# Mutational analysis of a nanobody against an NTF2-related export protein

The surface covered by the modelled nanobody (VHH) lay mostly on the β-strands of its target, an NTF2-related export protein from Chelicerata. It also took in a short stretch of loop, and it mixed aliphatic side chains with small polar and charged ones. All structures and effects on binding were computed with a structure prediction model, and none was measured.

Target sequence: MTDKRSKVDLSGQSGIDFSKLFYETMDKKRHLVSNLYLDTATLVWNGNPYQGKENISKFYETLPVSSTDIRSVDAQPILDEYVQGQTTVLVSVSGIVKFTGRSSTLYSESFLLTAQQGSSGNVWKIVSDCFRFHETLS

Starting nanobody: DVQLQASGGGSVQAGGSLRLSCVASQNISDIPLMGWYRQVPGSQRERVALIFVIVKIYAGSVEGRFTISRDNAKNSIYLQMNNLKPEDSAVYYCRAYGRGGYWGQGTQVTVSS

Structure prediction before any mutation:
């Protein structure tokens, strides 16, 4: 429980793996996606804030079915500790999302993730999430 | 490339206040995570405060005394430092977390007893 060097290695792989899990859950198992968030997490979705896991869940259930194509993932560890016993990673994603009934749209999403130790290893949870649409593809 | 310019450092007596400013050369609306770090010579930089969109996170040693804020219209973040202690003396840096991460130039804060 003393491995600061592992934070860098874990953050790279964990960011990519988390992003894949997140969008697969969002696209195929929407009702489970809020489990990836801390109870106190925040989401800002196109400038609209949602405070707390319950409110995030309610919002996500209002969205149509989606299909997401991830184009890039960049994971950057926050090397200095700010919360004792936790590792924090910023994951920046860009890609294309298609909601049923809408045109495919470029998006960006940033996750502030924290790792918590679980019985079977680290469990990654979203502390804060920011999603923005960009240009609609025509 | 985003360039960051930190300012507002100086010398104050313990119990005093300073306000640090960090101005970015480009639009920060698309940079969700920014923050302040500090460094004493011979030590690693330590995180002082982060702001992720609207969420503010502080080091325990400064919580209740420091306030980070963000003004996207001015491409700036700020650190209001109240009730300063000699232990707060350091070079303060601002950082934008984006593609590759960027550091500003530091501003010296010196707190005397």
């Amino acid at each position: 429980m003393t491995d600061k060097r592992s934070k860098v290695d874990l953050s790279g792989q964990s960011g990519i793996d988390f992003s894949k899990l997140f969008y697969e859950t969002m696209d195929k198992k929407r009702h489970l996606v809020s489990n990836l968030y801390l109870d106190t997490a925040t989401l800002v979705w196109n400038g609209n804030p949602y405070q707390g896991k319950e409110n995030i869940s309610k919002f996500y259930e209002t969205l149509p079915v989606s299909s997401t194509d991830i184009r890039s993932v960049d994971a950057q560890p926050i090397l200095d500790e700010y919360v004792q016993g936790q590792t924090t990673v910023l994951v920046s994603v860009s890609g294309i999302v298609k909601f049923t009934g809408r045109s495919s749209t470029l998006y960006s999403e940033s996750f502030l993730l924290t790792a918590q130790q679980g019985s079977s290893g680290n469990v990654w949870k979203i502390v804060s999430d920011c999603f923005r649409f960009h240009e609609t593809l025509s | 490339d985003v360039q960051l310019q930190a300012s507002g450092g100086g010398s104050v007596q313990a119990g005093g206040s300073l306000r640090l400013s960090c101005v970015a050369s480009q639009n920060i609306s698309d940079i969700p995570l920014m923050g302040w770090y500090r460094q004493v010579p011979g030590s690693q930089r330590e995180r002082v405060a982060l702001i992720f969109v609207i969420v503010k996170i502080y080091a325990g040693s400064v919580e209740g005394r420091f306030t980070i804020s963000r003004d996207n219209a001015k491409n700036s973040i700020y650190l209001q430092m109240n009730n300063l202690k000699p232990e707060d003396s350091a070079v303060y840096y601002c950082r934008a977390y984006g593609r590759g991460g960027y550091w500003g130039q530091g501003t010296q804060v010196t707190v005397s007893s």

Residues were numbered sequentially along each chain, without an antibody numbering scheme. Each design was made from the running best and compared with it. The first running best was the starting nanobody, which could not be placed on the target with confidence.

## 1. G101→D

The predicted effect of G101→D on binding was detrimental. The mutation put a negative charge in place of a flexible glycine in the binder's CDR3. Neither version had a reliable position on the target, so contacts could not explain the result. The starting design was kept.

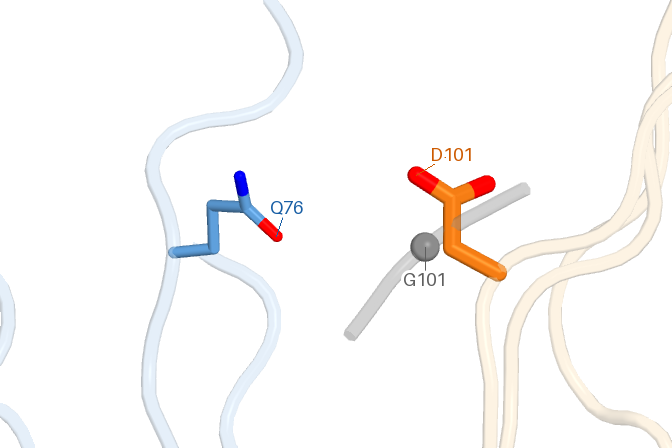
Close-up of G101→D with target Q76, showing the old residue in gray, the new side chain in orange and the target residue in blue. Only one of the repeated predictions is pictured each time, with dashes for its possible hydrogen bonds; some don't hold up in repeat predictions, and the text doesn't count them.

## 2. L33→W/R99→K

The L33→W/R99→K variant showed poorer predicted binding. It placed a bulky indole in CDR1 and exchanged one positive side chain for another in CDR3. Its placement remained uncertain, and the loss could not be traced to a contact or to either mutation. Both were dropped.

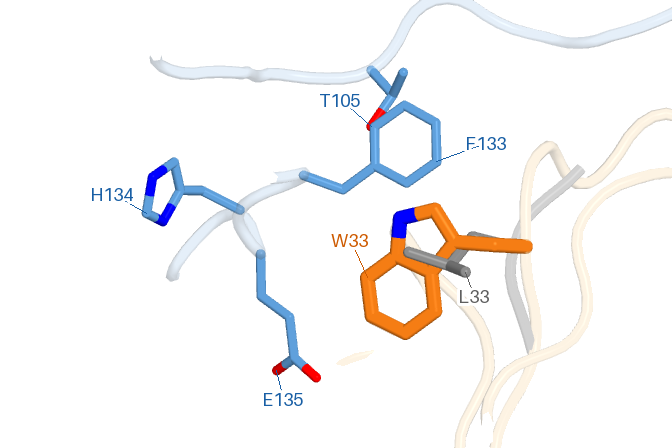
Close-up of L33→W with target T105, F133, H134 and E135, the two designs superposed.

## 3. P32→I/I54→P

Modelling suggested that, upon P32→I/I54→P, the binder lost affinity for the target. Removing a proline from CDR1 and adding one to CDR2 could have reshaped both loops, but there was no dependable complex against which to check this. The starting design remained the running best.

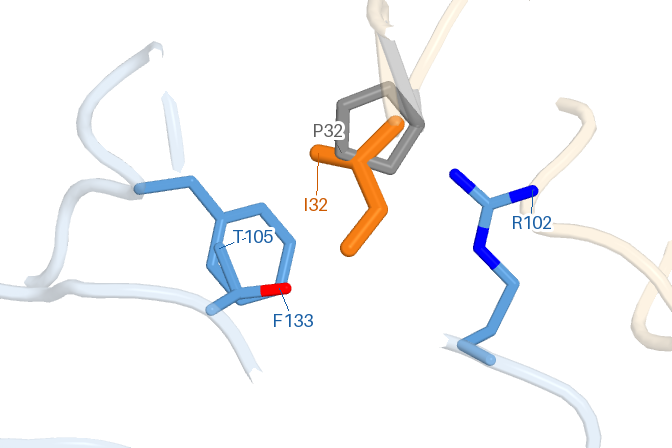
Close-up of P32→I with target R102, T105 and F133, the two designs superposed.

## 4. F52→G

Judged against the running best, F52→G conferred diminished binding in the prediction. It removed an aromatic side chain from CDR2 and gave the backbone more freedom. With neither design docked convincingly, no particular contact could be blamed. The binder kept F52.

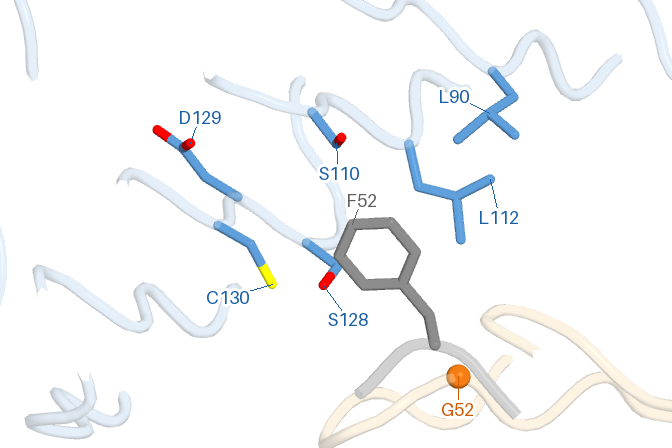
Close-up of F52→G with target L90, S110, L112, S128, D129 and C130.

## 5. S29→L

The S29→L variant's computed affinity, compared with that of the running best, was far higher. For the first time the nanobody took up a well-defined position, with L29 of CDR1 lying against target R132. Arginine offers a nonpolar stalk as well as a charged tip, and leucine probably covered it better than a small, polar serine could. This design became the running best.

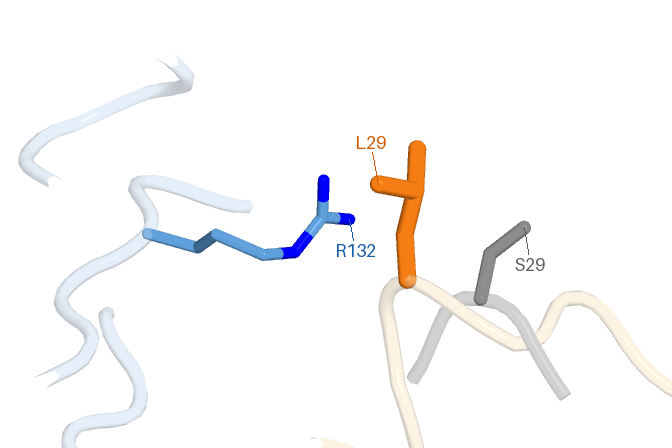
Close-up of S29→L with target R132.

## 6. F52→L

The modelled effect of F52→L on binding was strongly detrimental. In the running best, F52 of CDR2 sat among target L90, S110, L112, S128, D129 and C130. With leucine there, the complex was no longer well defined. Hydrophobicity alone therefore seemed insufficient, and the broad, flat ring was probably needed to span this patch of strands. The mutation was discarded.

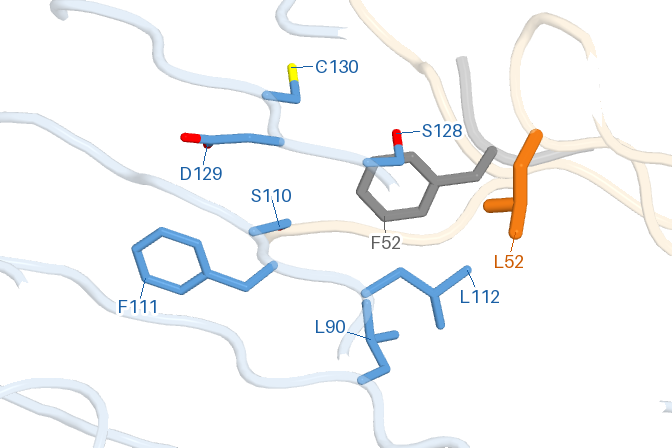
Close-up of F52→L with target L90, S110, F111, L112, S128, D129 and C130.

## 7. F52→L/V55→T

The F52→L/V55→T variant showed much poorer predicted binding. Besides removing the ring, it introduced a hydroxyl at binder position 55 in CDR2, where valine had rested against target T42 and S128. The binder again had no reliable placement. F52→L alone had been enough for such a loss, so the result showed only that threonine did not rescue it. Neither mutation was kept.

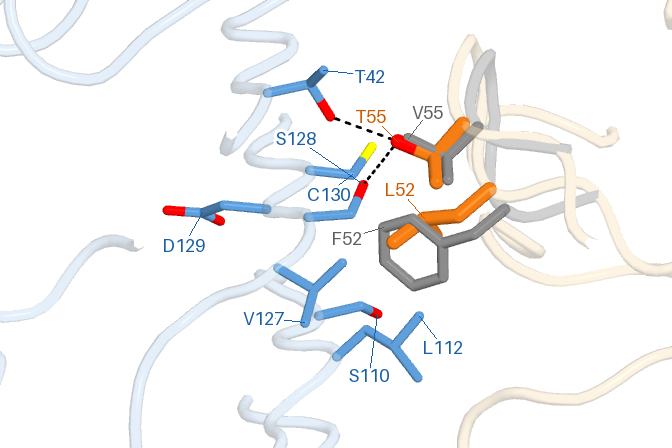
Close-up of F52→L/V55→T with target T42, S110, L112, V127, S128, D129 and C130.

## 8. P32→M/V55→L

Upon P32→M/V55→L, the binder was predicted to lose much of its affinity. P32 of CDR1 had touched target S110 and C130, which binder F52 also contacted, while binder V55 had met target T42 and S128. The variant could not be positioned with any certainty. A long, flexible methionine may have unsettled a loop braced by proline, but its effect was not separated from that of the leucine. The running best was unchanged.

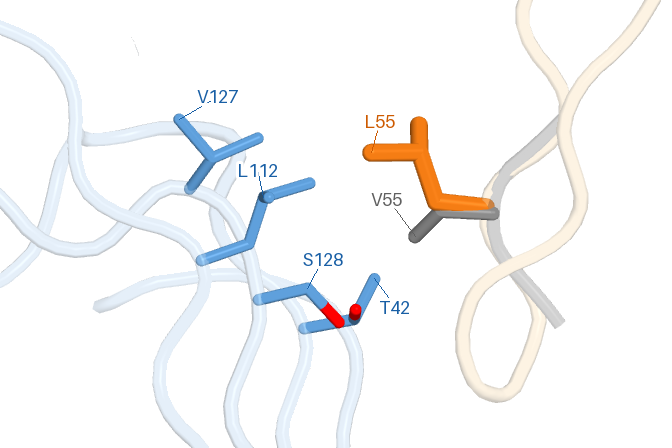
Close-up of V55→L with target T42, L112, V127 and S128, the two designs superposed.

## 9. G98→H

Relative to the running best, G98→H conferred essentially no change in modelled binding. The backbone of G98 in CDR3 had formed a hydrogen bond to target Q76, whereas histidine only grazed that residue. The salt bridge between binder R99 and target D74 also disappeared. Losing both at no evident cost suggested that these polar contacts contributed little. The mutation was not carried forward.

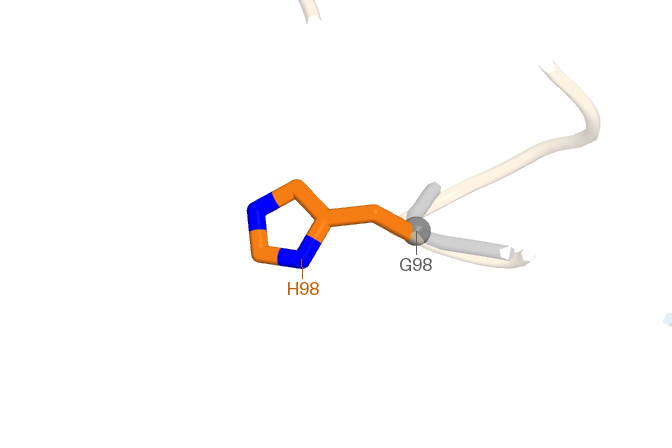
Close-up of G98→H, with no target residue near enough to be drawn.

## 10. L29→F/R99→L

The L29→F/R99→L variant's expected affinity was far lower than that of the running best. Binder L29 had lain against target R132 and binder R99 had paired with target D74, but the variant gave no trustworthy complex. Design 9 had tolerated losing that salt bridge, which cast some suspicion on the rigid ring at position 29. Replacing the arginine could have had other effects, however, and the cause stayed unresolved. Both mutations were dropped.

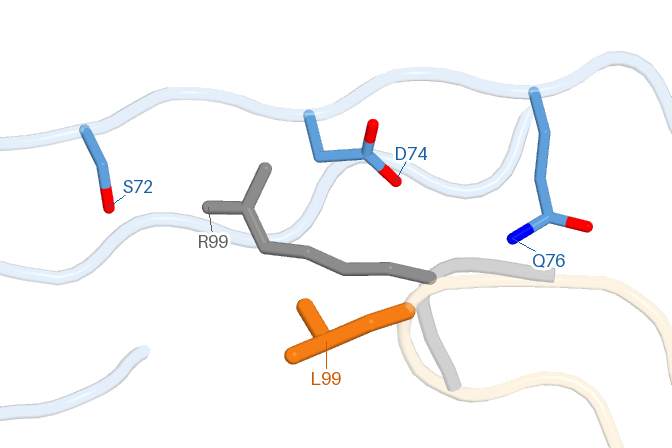
Close-up of R99→L with target S72, D74 and Q76.

## 11. D30→W/V55→Y

The predicted effect of D30→W/V55→Y on binding was strongly favorable. In CDR1, the salt bridge from D30 to target R132 gave way to a tryptophan resting on target R132 and H134, whose flat groups suit an indole. In CDR2, position 55 kept its contact with target S128 and exchanged T42 for the more hydrophobic L112 and V127. Both aromatic side chains plausibly buried more surface, although their shares of the gain were unknown. This design became the running best.

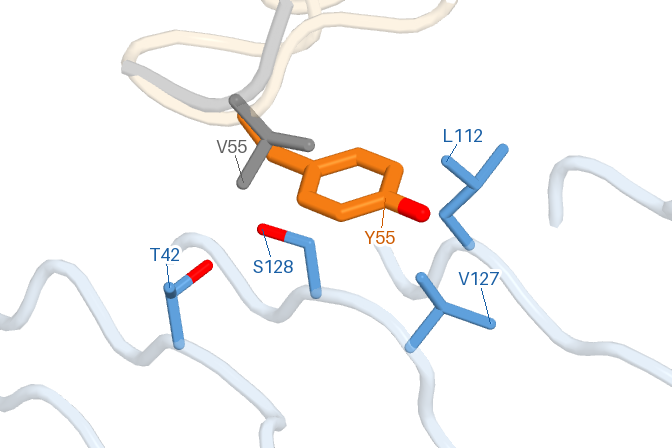
Close-up of V55→Y with target T42, L112, V127 and S128.

## 12. F52→S/I54→M

The F52→S/I54→M variant showed far poorer computed binding. In the running best, binder F52 had held its broad set of strand contacts, and I54, also in CDR2, had lain on target T42 and V44. The variant had no settled binding mode. Exchanging the ring for a small, polar serine was the likely cause, given designs 4 and 6, though methionine may have contributed. Neither mutation was retained.

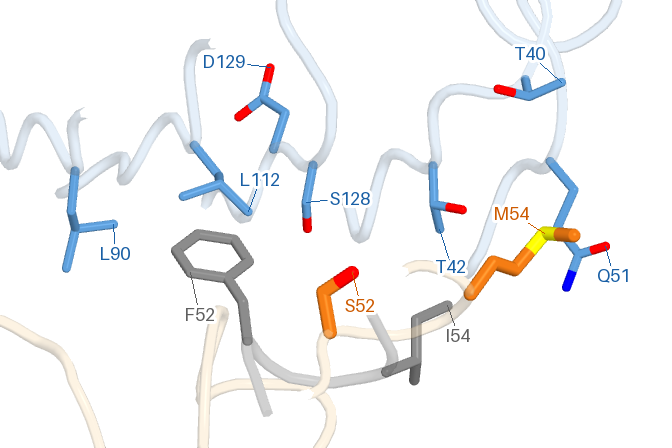
Close-up of F52→S/I54→M with target T40, T42, Q51, L90, L112, S128 and D129.

## 13. L29→Y/I54→M

Modelling indicated that, upon L29→Y/I54→M, the binder lost affinity. The complex stayed well defined, and Y29 of CDR1 both lay against target R132 and formed a hydrogen bond to it. M54 of CDR2 touched target P49 instead of T42 and V44. The branched isoleucine may have fitted those strand residues better, or tyrosine may have suited position 29 less well than leucine. In either case, an added hydrogen bond did not ensure a better design, and the pair was discarded.

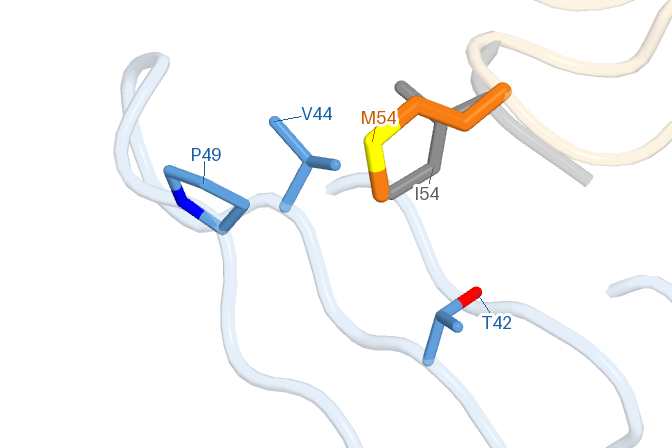
Close-up of I54→M with target T42, V44 and P49.

## 14. Y97→F/G101→S

Judged against the running best, Y97→F/G101→S conferred improved predicted binding. Y97 of CDR3 had contacted I78 in a target loop, and phenylalanine kept this contact while also reaching target L90. Removing the hydroxyl plausibly let the ring settle against these two aliphatic side chains. Binder position 101 made no persistent contact as glycine or serine, although an indirect effect on the loop could not be excluded. Both mutations were carried forward.

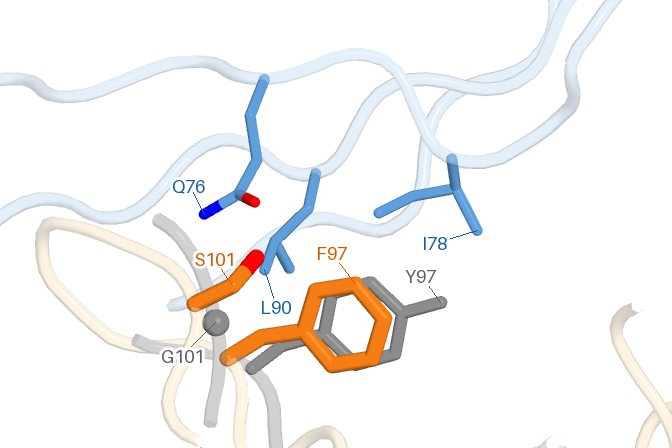
Close-up of Y97→F/G101→S with target Q76, I78 and L90.

## 15. F52→H/F97→L

Compared with that of the running best, the F52→H/F97→L variant's predicted affinity was far lower. Binder F52 had covered its broad strand patch, binder F97 had met target I78, and both had touched target L90. Without them, the nanobody's position became uncertain. Histidine is aromatic but smaller and more polar than phenylalanine, and probably filled the patch poorly, although the leucine could also have been harmful. Both mutations were rejected.

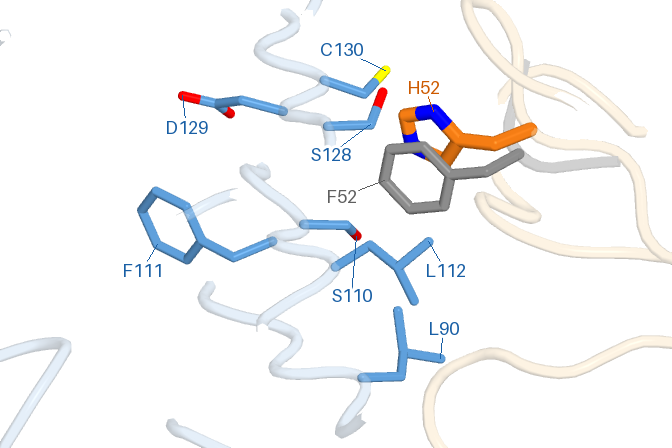
Close-up of F52→H with target L90, S110, F111, L112, S128, D129 and C130, the two designs superposed.

## Best design and the preferences of the target

Design 14 was the best overall. It carried S29→L/D30→W/V55→Y/Y97→F/G101→S, had a confidently modelled interface and was predicted to bind far better than the starting nanobody.

Final sequence: DVQLQASGGGSVQAGGSLRLSCVASQNILWIPLMGWYRQVPGSQRERVALIFVIYKIYAGSVEGRFTISRDNAKNSIYLQMNNLKPEDSAVYYCRAFGRGSYWGQGTQVTVSS

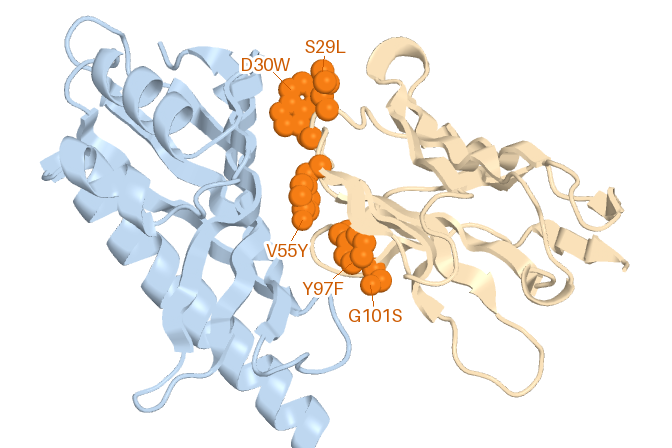
The whole final complex, with the target in pale blue, the binder in pale orange and the side chains that differ from the start as orange spheres.

The predictions favored a largely hydrophobic, aromatic binding surface centered on phenylalanine at binder position 52, over target L90, S110 to L112 and S128 to C130. In CDR1 they favored leucine at 29 against target R132. They also favored, as a pair, tryptophan at 30, which finally rested on target H134, and tyrosine at 55, on target L112, V127 and S128. In CDR3, phenylalanine at 97, introduced together with serine at 101, suited target I78 and L90.

Unchanged binder residues completed the interface: P32 on target S110, L33 on target L90, V53 on target V44 and C130, and I54 on target V44, with a backbone hydrogen bond from G98 to target Q76. None of those four nonpolar side chains was mutated alone, so their individual importance remained open.

Above all, the predictions argued against a smaller or more polar residue at binder position 52. Aromatic rings at 29 and replacements of binder P32 or I54 also appeared only in poorer designs, though always beside another mutation. Salt bridges seemed dispensable, and the modelled target favored close nonpolar packing across its strands.